# Side-chain changes in a minibinder against a DUF3800 protein

The target is a DUF3800 domain-containing protein from Thermococcaceae.

Target sequence: MSLVTVIDASENGKYLVIAIFSVEESRVNMVFQEVRGWIKHSKKLGKRKAKYYQAFEQRFPRIKELAHYSNAFRVKKTSRAKEFPRSFWNALDMLVNSSSLIIVDDKLVRVISRRYPSSTIIAEGKVNKSKKQLLIMALLADNIANYVRLYGDYDLIRKG

Starting binder: MTREELEEKMEKIEDQMLNIISIILQSRNEKYKEKGKKEYEKLRKELFEYQKEYAKLEDELFKQ

Here is the predicted structure of the unmutated complex.
Amino acid sequence: MSLVTVIDASENGKYLVIAIFSVEESRVNMVFQEVRGWIKHSKKLGKRKAKYYQAFEQRFPRIKELAHYSNAFRVKKTSRAKEFPRSFWNALDMLVNSSSLIIVDDKLVRVISRRYPSSTIIAEGKVNKSKKQLLIMALLADNIANYVRLYGDYDLIRKG
Amino acid sequence: MTREELEEKMEKIEDQMLNIISIILQSRNEKYKEKGKKEYEKLRKELFEYQKEYAKLEDELFKQ
Repeated sequence: MSLVTVIDASENGKYLVIAIFSVEESRVNMVFQEVRGWIKHSKKLGKRKAKYYQAFEQRFPRIKELAHYSNAFRVKKTSRAKEFPRSFWNALDMLVNSSSLIIVDDKLVRVISRRYPSSTIIAEGKVNKSKKQLLIMALLADNIANYVRLYGDYDLIRKG
Repeated sequence: MTREELEEKMEKIEDQMLNIISIILQSRNEKYKEKGKKEYEKLRKELFEYQKEYAKLEDELFKQ
């Protein structure tokens, strides 16, 4: 089994919510087709945020059916370091060996790379804009993290 | 090899791997996909060896 796994985070002043979304390589194009045309980066939502996430709630169940894994985790921030829950690392331990590619939010790359030095972990910022299927996977993780941070509905997001 | 030289080599391999996997994801030719997956795995193993060497150099800097 070859997975593409994406990890992204949304934060406020006290907490970080980290999303993990993973899909088999053979299904990446199906996910891409389900989300293209409507998905936006959370930073671009502005005042339409609530309406956007209402639509997200209606659309995400179909996308979740295509996924291998989907979840989000809340992490407290410290003044000098982030501390991730054990459940987050347990999920990654299960996914990493089956992932041919792991795309990670630039701010998390160092932390995750140190834990899994033999894995192919690539910063989201290194993904060329022409790689639209991979960029959309990253947008999904961004949306999941922001949705959970704002609305707290893990049941919508969780699979696996 | 220096840390800068390792970083440059790893970056080039990462770029090659992203190109290959993007092509694999869009291709309908199963033999082409299989060939691409073999090259991807070859590059992944090469990247891992550079990553190990890079980690050794970082550990040495922390000891200084």

All structures and effects described here are computed predictions, not experimental measurements.

Step 1. L25F/K37R leaves predicted affinity about level with the baseline, the best design so far and here the starting binder. In the binder's first helix, Leu25 packs against target Glu25, Val28 and Leu134, and the larger Phe25 also reaches Val4 and Gln133. In the second helix, Arg37 keeps the salt bridge that Lys37 makes with target Glu25. The added contact brings no clear benefit, and neither change is kept.

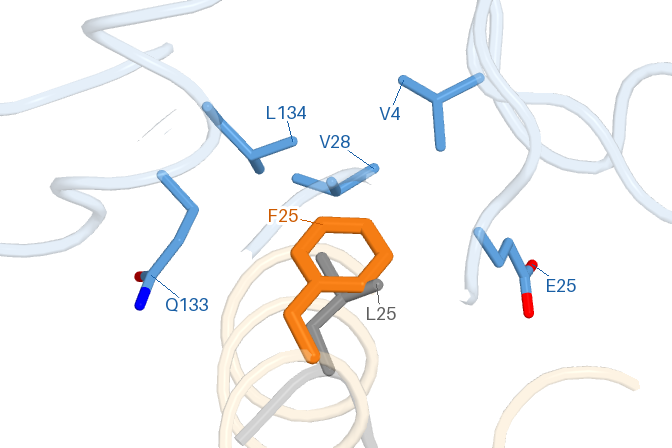
L25F beside target Val4, Glu25, Val28, Gln133 and Leu134, with the old side chain gray, the new one orange and target residues blue. Only one of the repeated predictions is pictured each time, with dashes for its possible hydrogen bonds; the text counts only contacts that most of the models share.

Step 2. K37I/R44K is predicted to diminish binding and is discarded. Isoleucine cannot form the salt bridge with target Glu25, while lysine offers fewer hydrogen-bond donors than binder Arg44, which grazes target Thr120 from the second helix. The variant cannot be placed reliably on the target, and either change could be responsible.

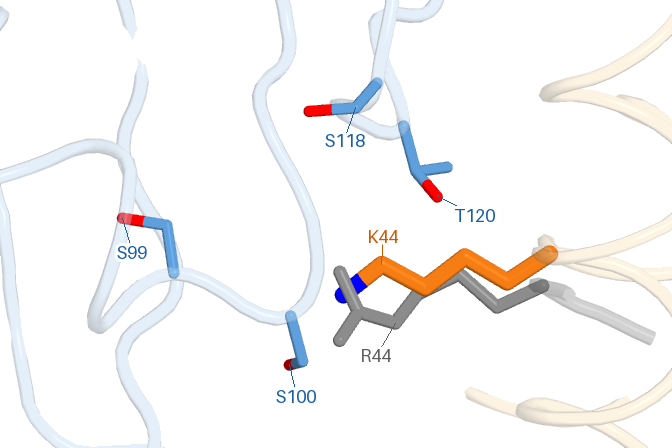
R44K near target Ser99, Ser100, Ser118 and Thr120.

Step 3. With I21K/R44N, predicted affinity is lower, and the baseline stands. Binder Ile21, in the first helix, rests on Leu101 in a target strand, where burying a lysine's charge would probably be costly. However, Asn44 also shortens the side chain near target Thr120, and the uncertain model does not separate these effects.

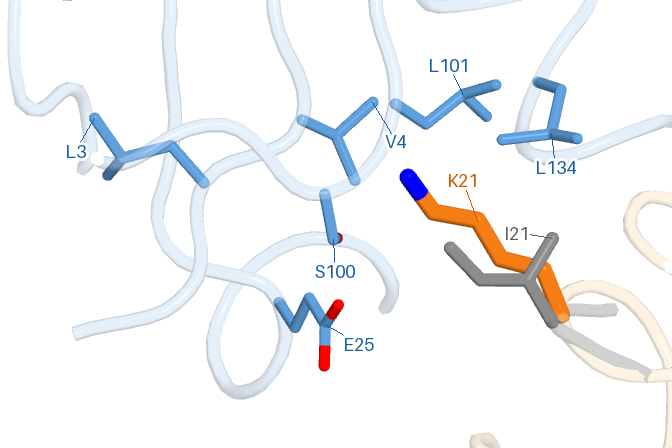
I21K laid onto the baseline's pose, with target Glu25, Leu101 and Leu134.

Step 4. L18Q lowers predicted affinity and is rejected. Binder Leu18 sits in the first helix against the target's strand residues Leu101 and Ile122. No dependable arrangement emerges for the variant, but this single change suggests that a polar amide is a poor substitute for leucine on that hydrophobic surface.

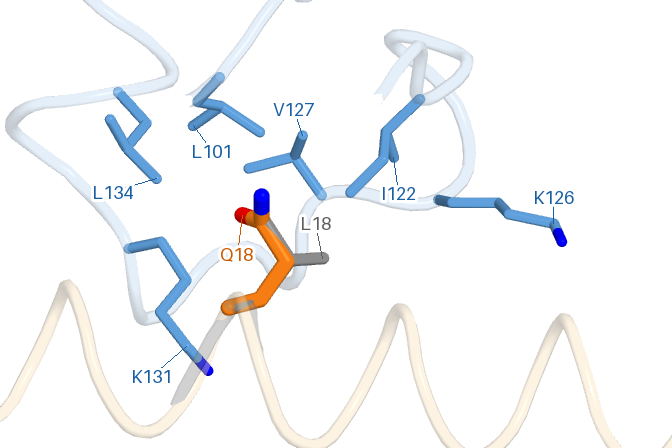
L18Q superposed on the baseline's pose, near target Leu101, Ile122 and Val127.

Step 5. E14F is predicted to diminish binding, so glutamate stays. From the first helix, binder Glu14 lies along target Ile122 and forms a salt bridge with Lys126. Phenylalanine adds bulk and removes the charge. Its placement is uncertain, but the site plausibly needs a side chain that can both pack and pair with lysine.

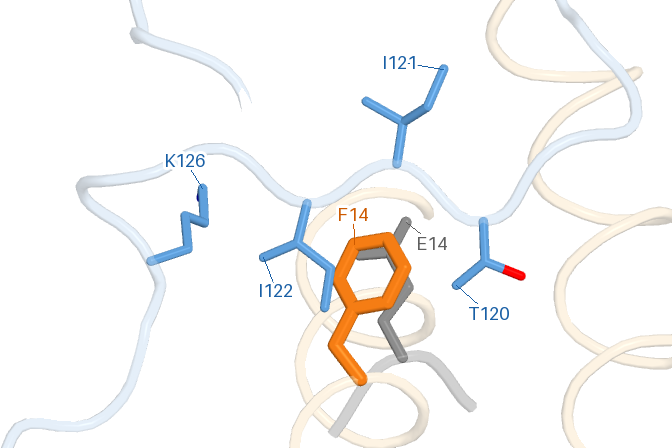
E14F near target Thr120, Ile121, Ile122 and Lys126.

Step 6. Predicted affinity for R44Y/L47T is lower, and both changes are dropped. Binder Leu47, in the second helix, has no lasting target contact, although threonine may weaken the helix. Tyr44 puts a rigid ring where a flexible arginine brushes target Thr120. The complex is poorly defined, but every variant lacking Arg44 has fared worse, which hints that this residue matters.

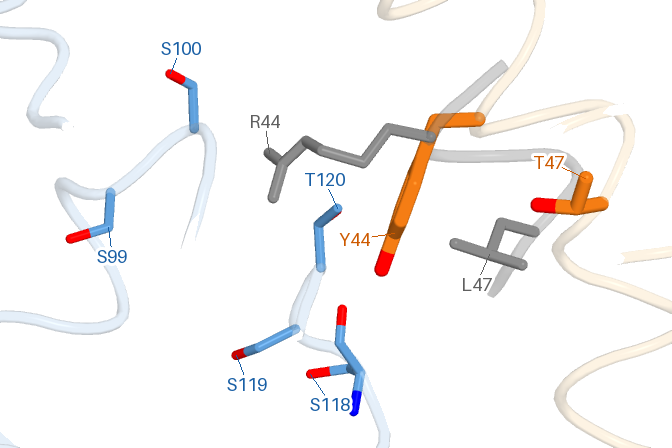
R44Y/L47T overlaid on the baseline's pose, with target Ser100, Ser118 and Thr120.

Step 7. L18F/S22E gives lower predicted affinity and is set aside. Phe18 remains hydrophobic but may fit target Leu101 and Ile122 less well than leucine does. One turn along the binder helix, Ser22 touches Lys131 in a target loop. Glutamate could in principle pair with that lysine, but no trustworthy model shows it doing so.

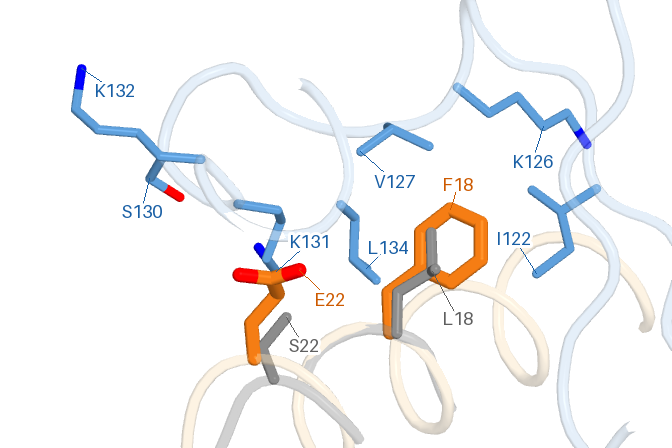
L18F/S22E laid onto the baseline's pose, near target Ile122, Lys131 and Leu134.

Step 8. M17A/Q26N, both in the first helix, makes little difference to predicted affinity and is not adopted. Ala17 gives up methionine's packing on target Thr120, while Asn26 hydrogen-bonds to target Gln133, which Gln26 only skims. Elsewhere, binder Leu18 reaches target Val127 and binder Arg44 hydrogen-bonds to Thr120, but the salt bridge from binder Lys37 disappears. The gains and losses may offset each other.

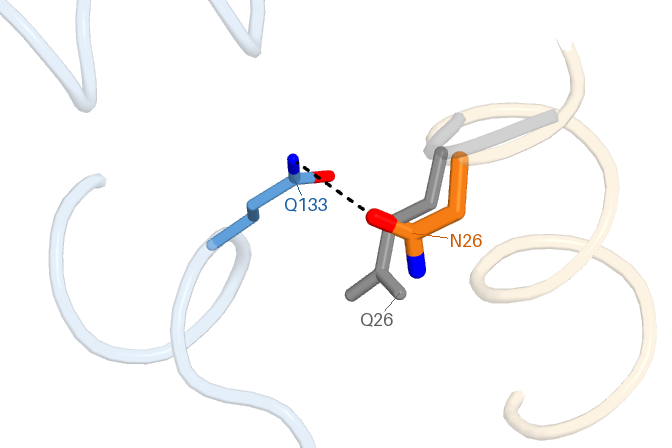
Q26N beside target Gln133.

Step 9. N19D/L25F is predicted to diminish binding, leaving the baseline in place. Binder Asn19, in the first helix, hydrogen-bonds to target Lys131. Since Phe25 is tolerated alongside Arg37 in step 1, Asp19 is the likelier cause, though it is not tested alone. The variant's position is unresolved, and the contacts do not explain why an acid near lysine would be unfavorable.

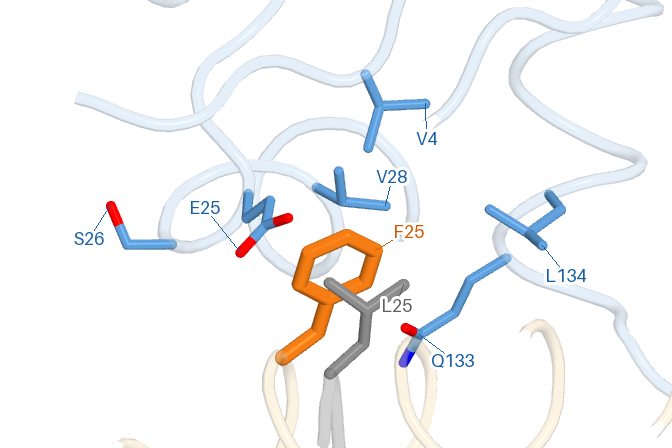
L25F among target Val4, Glu25, Val28, Gln133 and Leu134.

Step 10. After L47M, predicted affinity is essentially unchanged, and leucine is retained. Binder Leu47 makes no consistent contact with the target, so a similar hydrophobic residue might be expected to matter little. The variant's modelled placement is unreliable, however, which leaves this reading tentative.

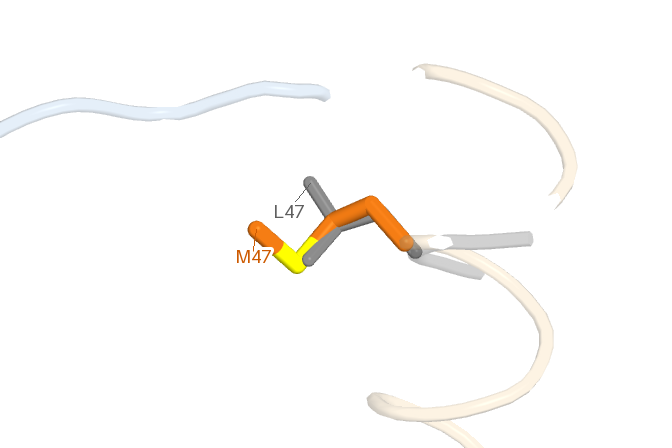
L47M, with no target residue close enough to be drawn.

Step 11. E14D/Y40T lowers predicted affinity and is not carried forward. Asp14 keeps the charge but may be too short to lie along target Ile122 and reach Lys126. Thr40 removes a second-helix tyrosine that packs against target Ser100 and hydrogen-bonds to its backbone. With no clear structure for the variant, the loss cannot be assigned to either change.

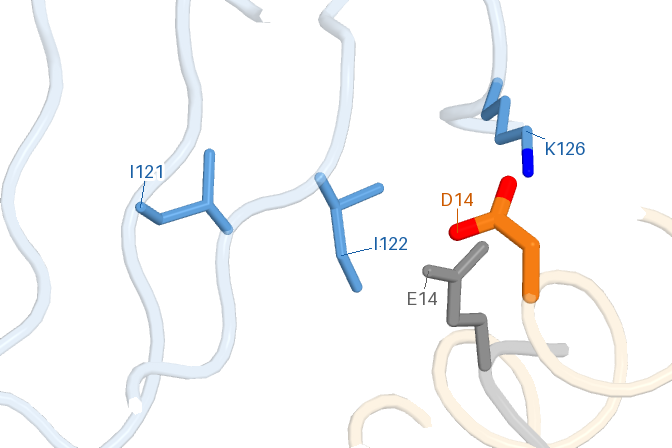
E14D superposed on the baseline's pose, with target Ile121, Ile122 and Lys126.

Step 12. For M17K/I21M, predicted affinity is lower, so the baseline holds. Lys17 introduces a charge where methionine covers target Thr120, and Met21 replaces a compact, branched side chain on target Leu101 with a flexible one. Either could loosen the packing, but the model is too uncertain to show how.

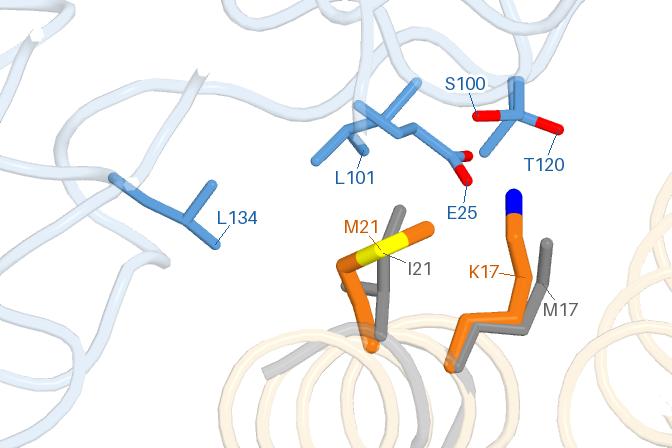
M17K/I21M overlaid on the baseline's pose, near target Leu101, Thr120 and Leu134.

Step 13. I21T/Y40D is predicted to diminish binding and is discarded. Threonine keeps isoleucine's branching but offers less hydrophobic surface to target Leu101, while Asp40 puts a short acid beside target Ser100. No convincing complex results. Every replacement of binder Ile21 has accompanied a decline, suggesting a close fit, although each comes with another change.

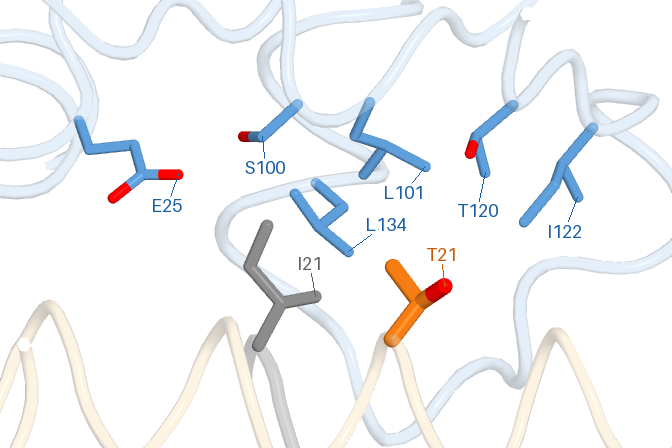
I21T laid onto the baseline's pose, with target Leu101, Ile122 and Leu134.

Step 14. S22M/Y32E is predicted to boost binding and becomes the baseline. Whereas binder Ser22 touches only target Lys131, the longer, nonpolar Met22 extends to Gln133 and Leu134 as well. Position 32, in the binder's second helix, stays clear of the target before and after. Binder Leu25 gains a backbone hydrogen bond to target Asn29, while binder Lys37 loses its salt bridge. The wider packing of Met22 is a plausible explanation, but a contribution from Glu32 cannot be excluded.

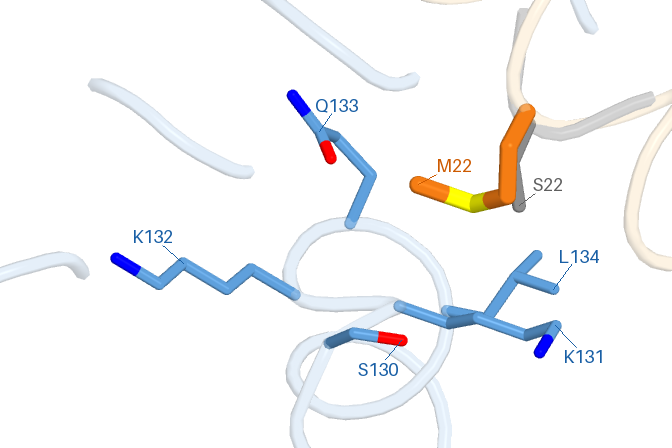
S22M beside target Lys131, Gln133 and Leu134.

Step 15. With A55I, predicted affinity is much higher, and the change is carried forward. Binder Ala55, late in the second helix, makes no sustained contact, whereas Ile55 packs against Arg114 in a target helix. Arginine's hydrocarbon stem can be a good partner for a nonpolar side chain. Elsewhere, binder Leu18 gains packing on target Val127 and binder Ile21 on Leu101, and binder Arg44 hydrogen-bonds to the backbone of target Ser118. This single change may therefore seat the whole binder more firmly.

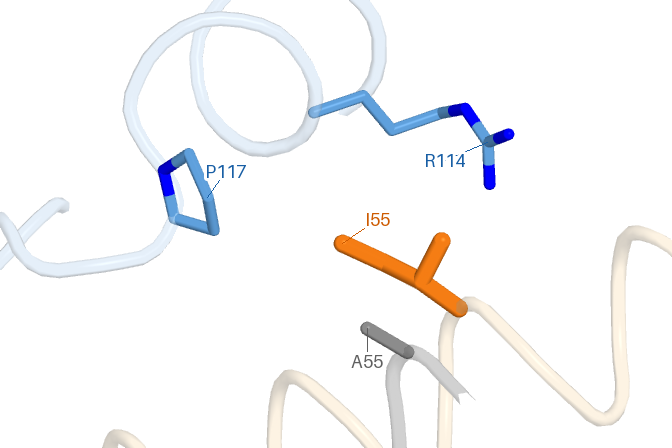
A55I near target Arg114 and Pro117.

Step 16. E11K/Y40Q raises predicted affinity and gives a new baseline. Both positions actually lose contact. In the first helix, Lys11 gives up the packing and salt bridge that Glu11 has with target Lys126. Gln40 only brushes target Glu25 and Ser100, without tyrosine's hydrogen bond. Meanwhile, binder Lys37 regains its salt bridge with target Glu25 and hydrogen-bonds to Ser2, and binder Ile21 exchanges packing on target Leu134 for Glu25. This rearrangement may underlie the gain, but the contacts do not settle it. Tyr40 is evidently dispensable in this setting.

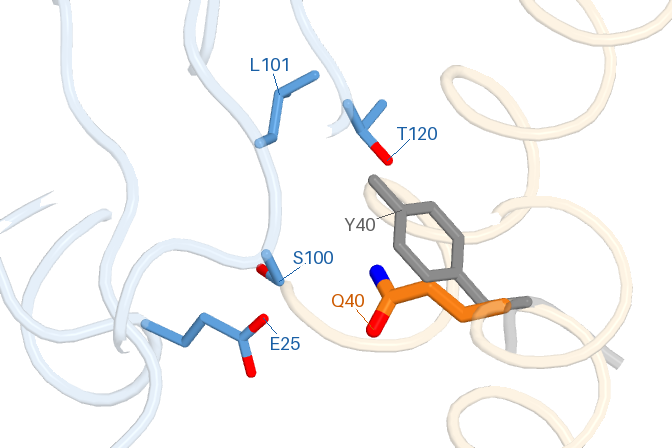
Y40Q near target Glu25, Ser100, Leu101 and Thr120.

Step 17. E49K/Q51R, both in the second helix, leaves predicted affinity about the same and is not kept. Binder position 49 does not engage the target with either charge. Binder Gln51 packs on target Pro117, and Arg51 adds packing on Ser113 and hydrogen bonds to the backbones of Ser119 and Ile121. The cost of desolvating and ordering arginine may cancel the benefit.

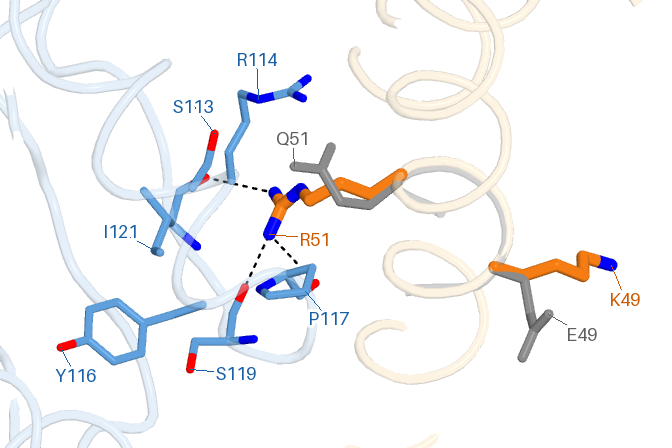
E49K/Q51R with target Ser113, Pro117, Ser119 and Ile121.

The best design is that of step 16, which carries E11K/S22M/Y32E/Y40Q/A55I. Its predicted affinity is much higher than that of the starting binder, and its interface is modelled with confidence.

Final binder: MTREELEEKMKKIEDQMLNIIMIILQSRNEKEKEKGKKEQEKLRKELFEYQKEYIKLEDELFKQ

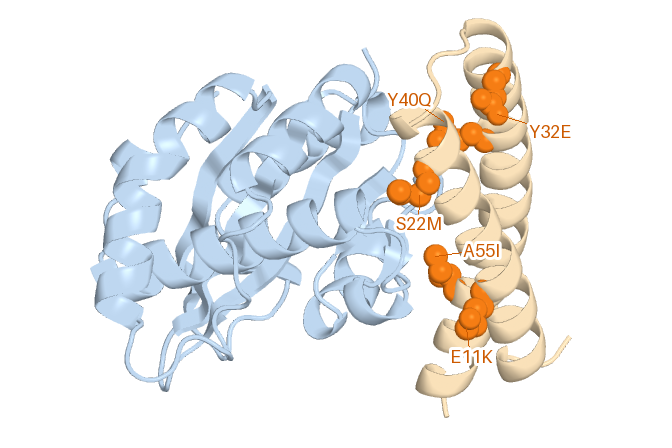
The final complex, with the target pale blue, the binder pale orange and the side chains that differ from the start as orange spheres.

The predictions favor a binder whose first helix presents a nonpolar face: Leu18 against target Leu101, Ile122 and Val127, Ile21 against target Leu101, Met22 against target Lys131, Gln133 and Leu134, and Leu25 against target Glu25 and Val28. Polar side chains border this face, with binder Glu14 pairing with target Lys126, Asn19 with Lys131 and Gln26 with Gln133.

On the second helix, the clearest preference is for a larger hydrophobic residue, isoleucine, at position 55 against target Arg114. Binder Arg44 appears worth keeping for the backbone of target Ser118, while the salt bridge from binder Lys37 to target Glu25 seems less essential. In the final model, binder Phe48 and Gln51 pack on target Pro117, Glu58 pairs with target Arg110 and Arg114, and Asp59 with Arg114, although Phe48 and these acids are never varied.

The predictions argue most directly against glutamine at binder position 18 and phenylalanine at 14. Paired changes also advise caution about replacing Ile21 or Arg44, shortening Glu14, or placing an acid at 19. Extra contacts alone, such as those of Phe25 or Arg51, do not ensure higher predicted affinity.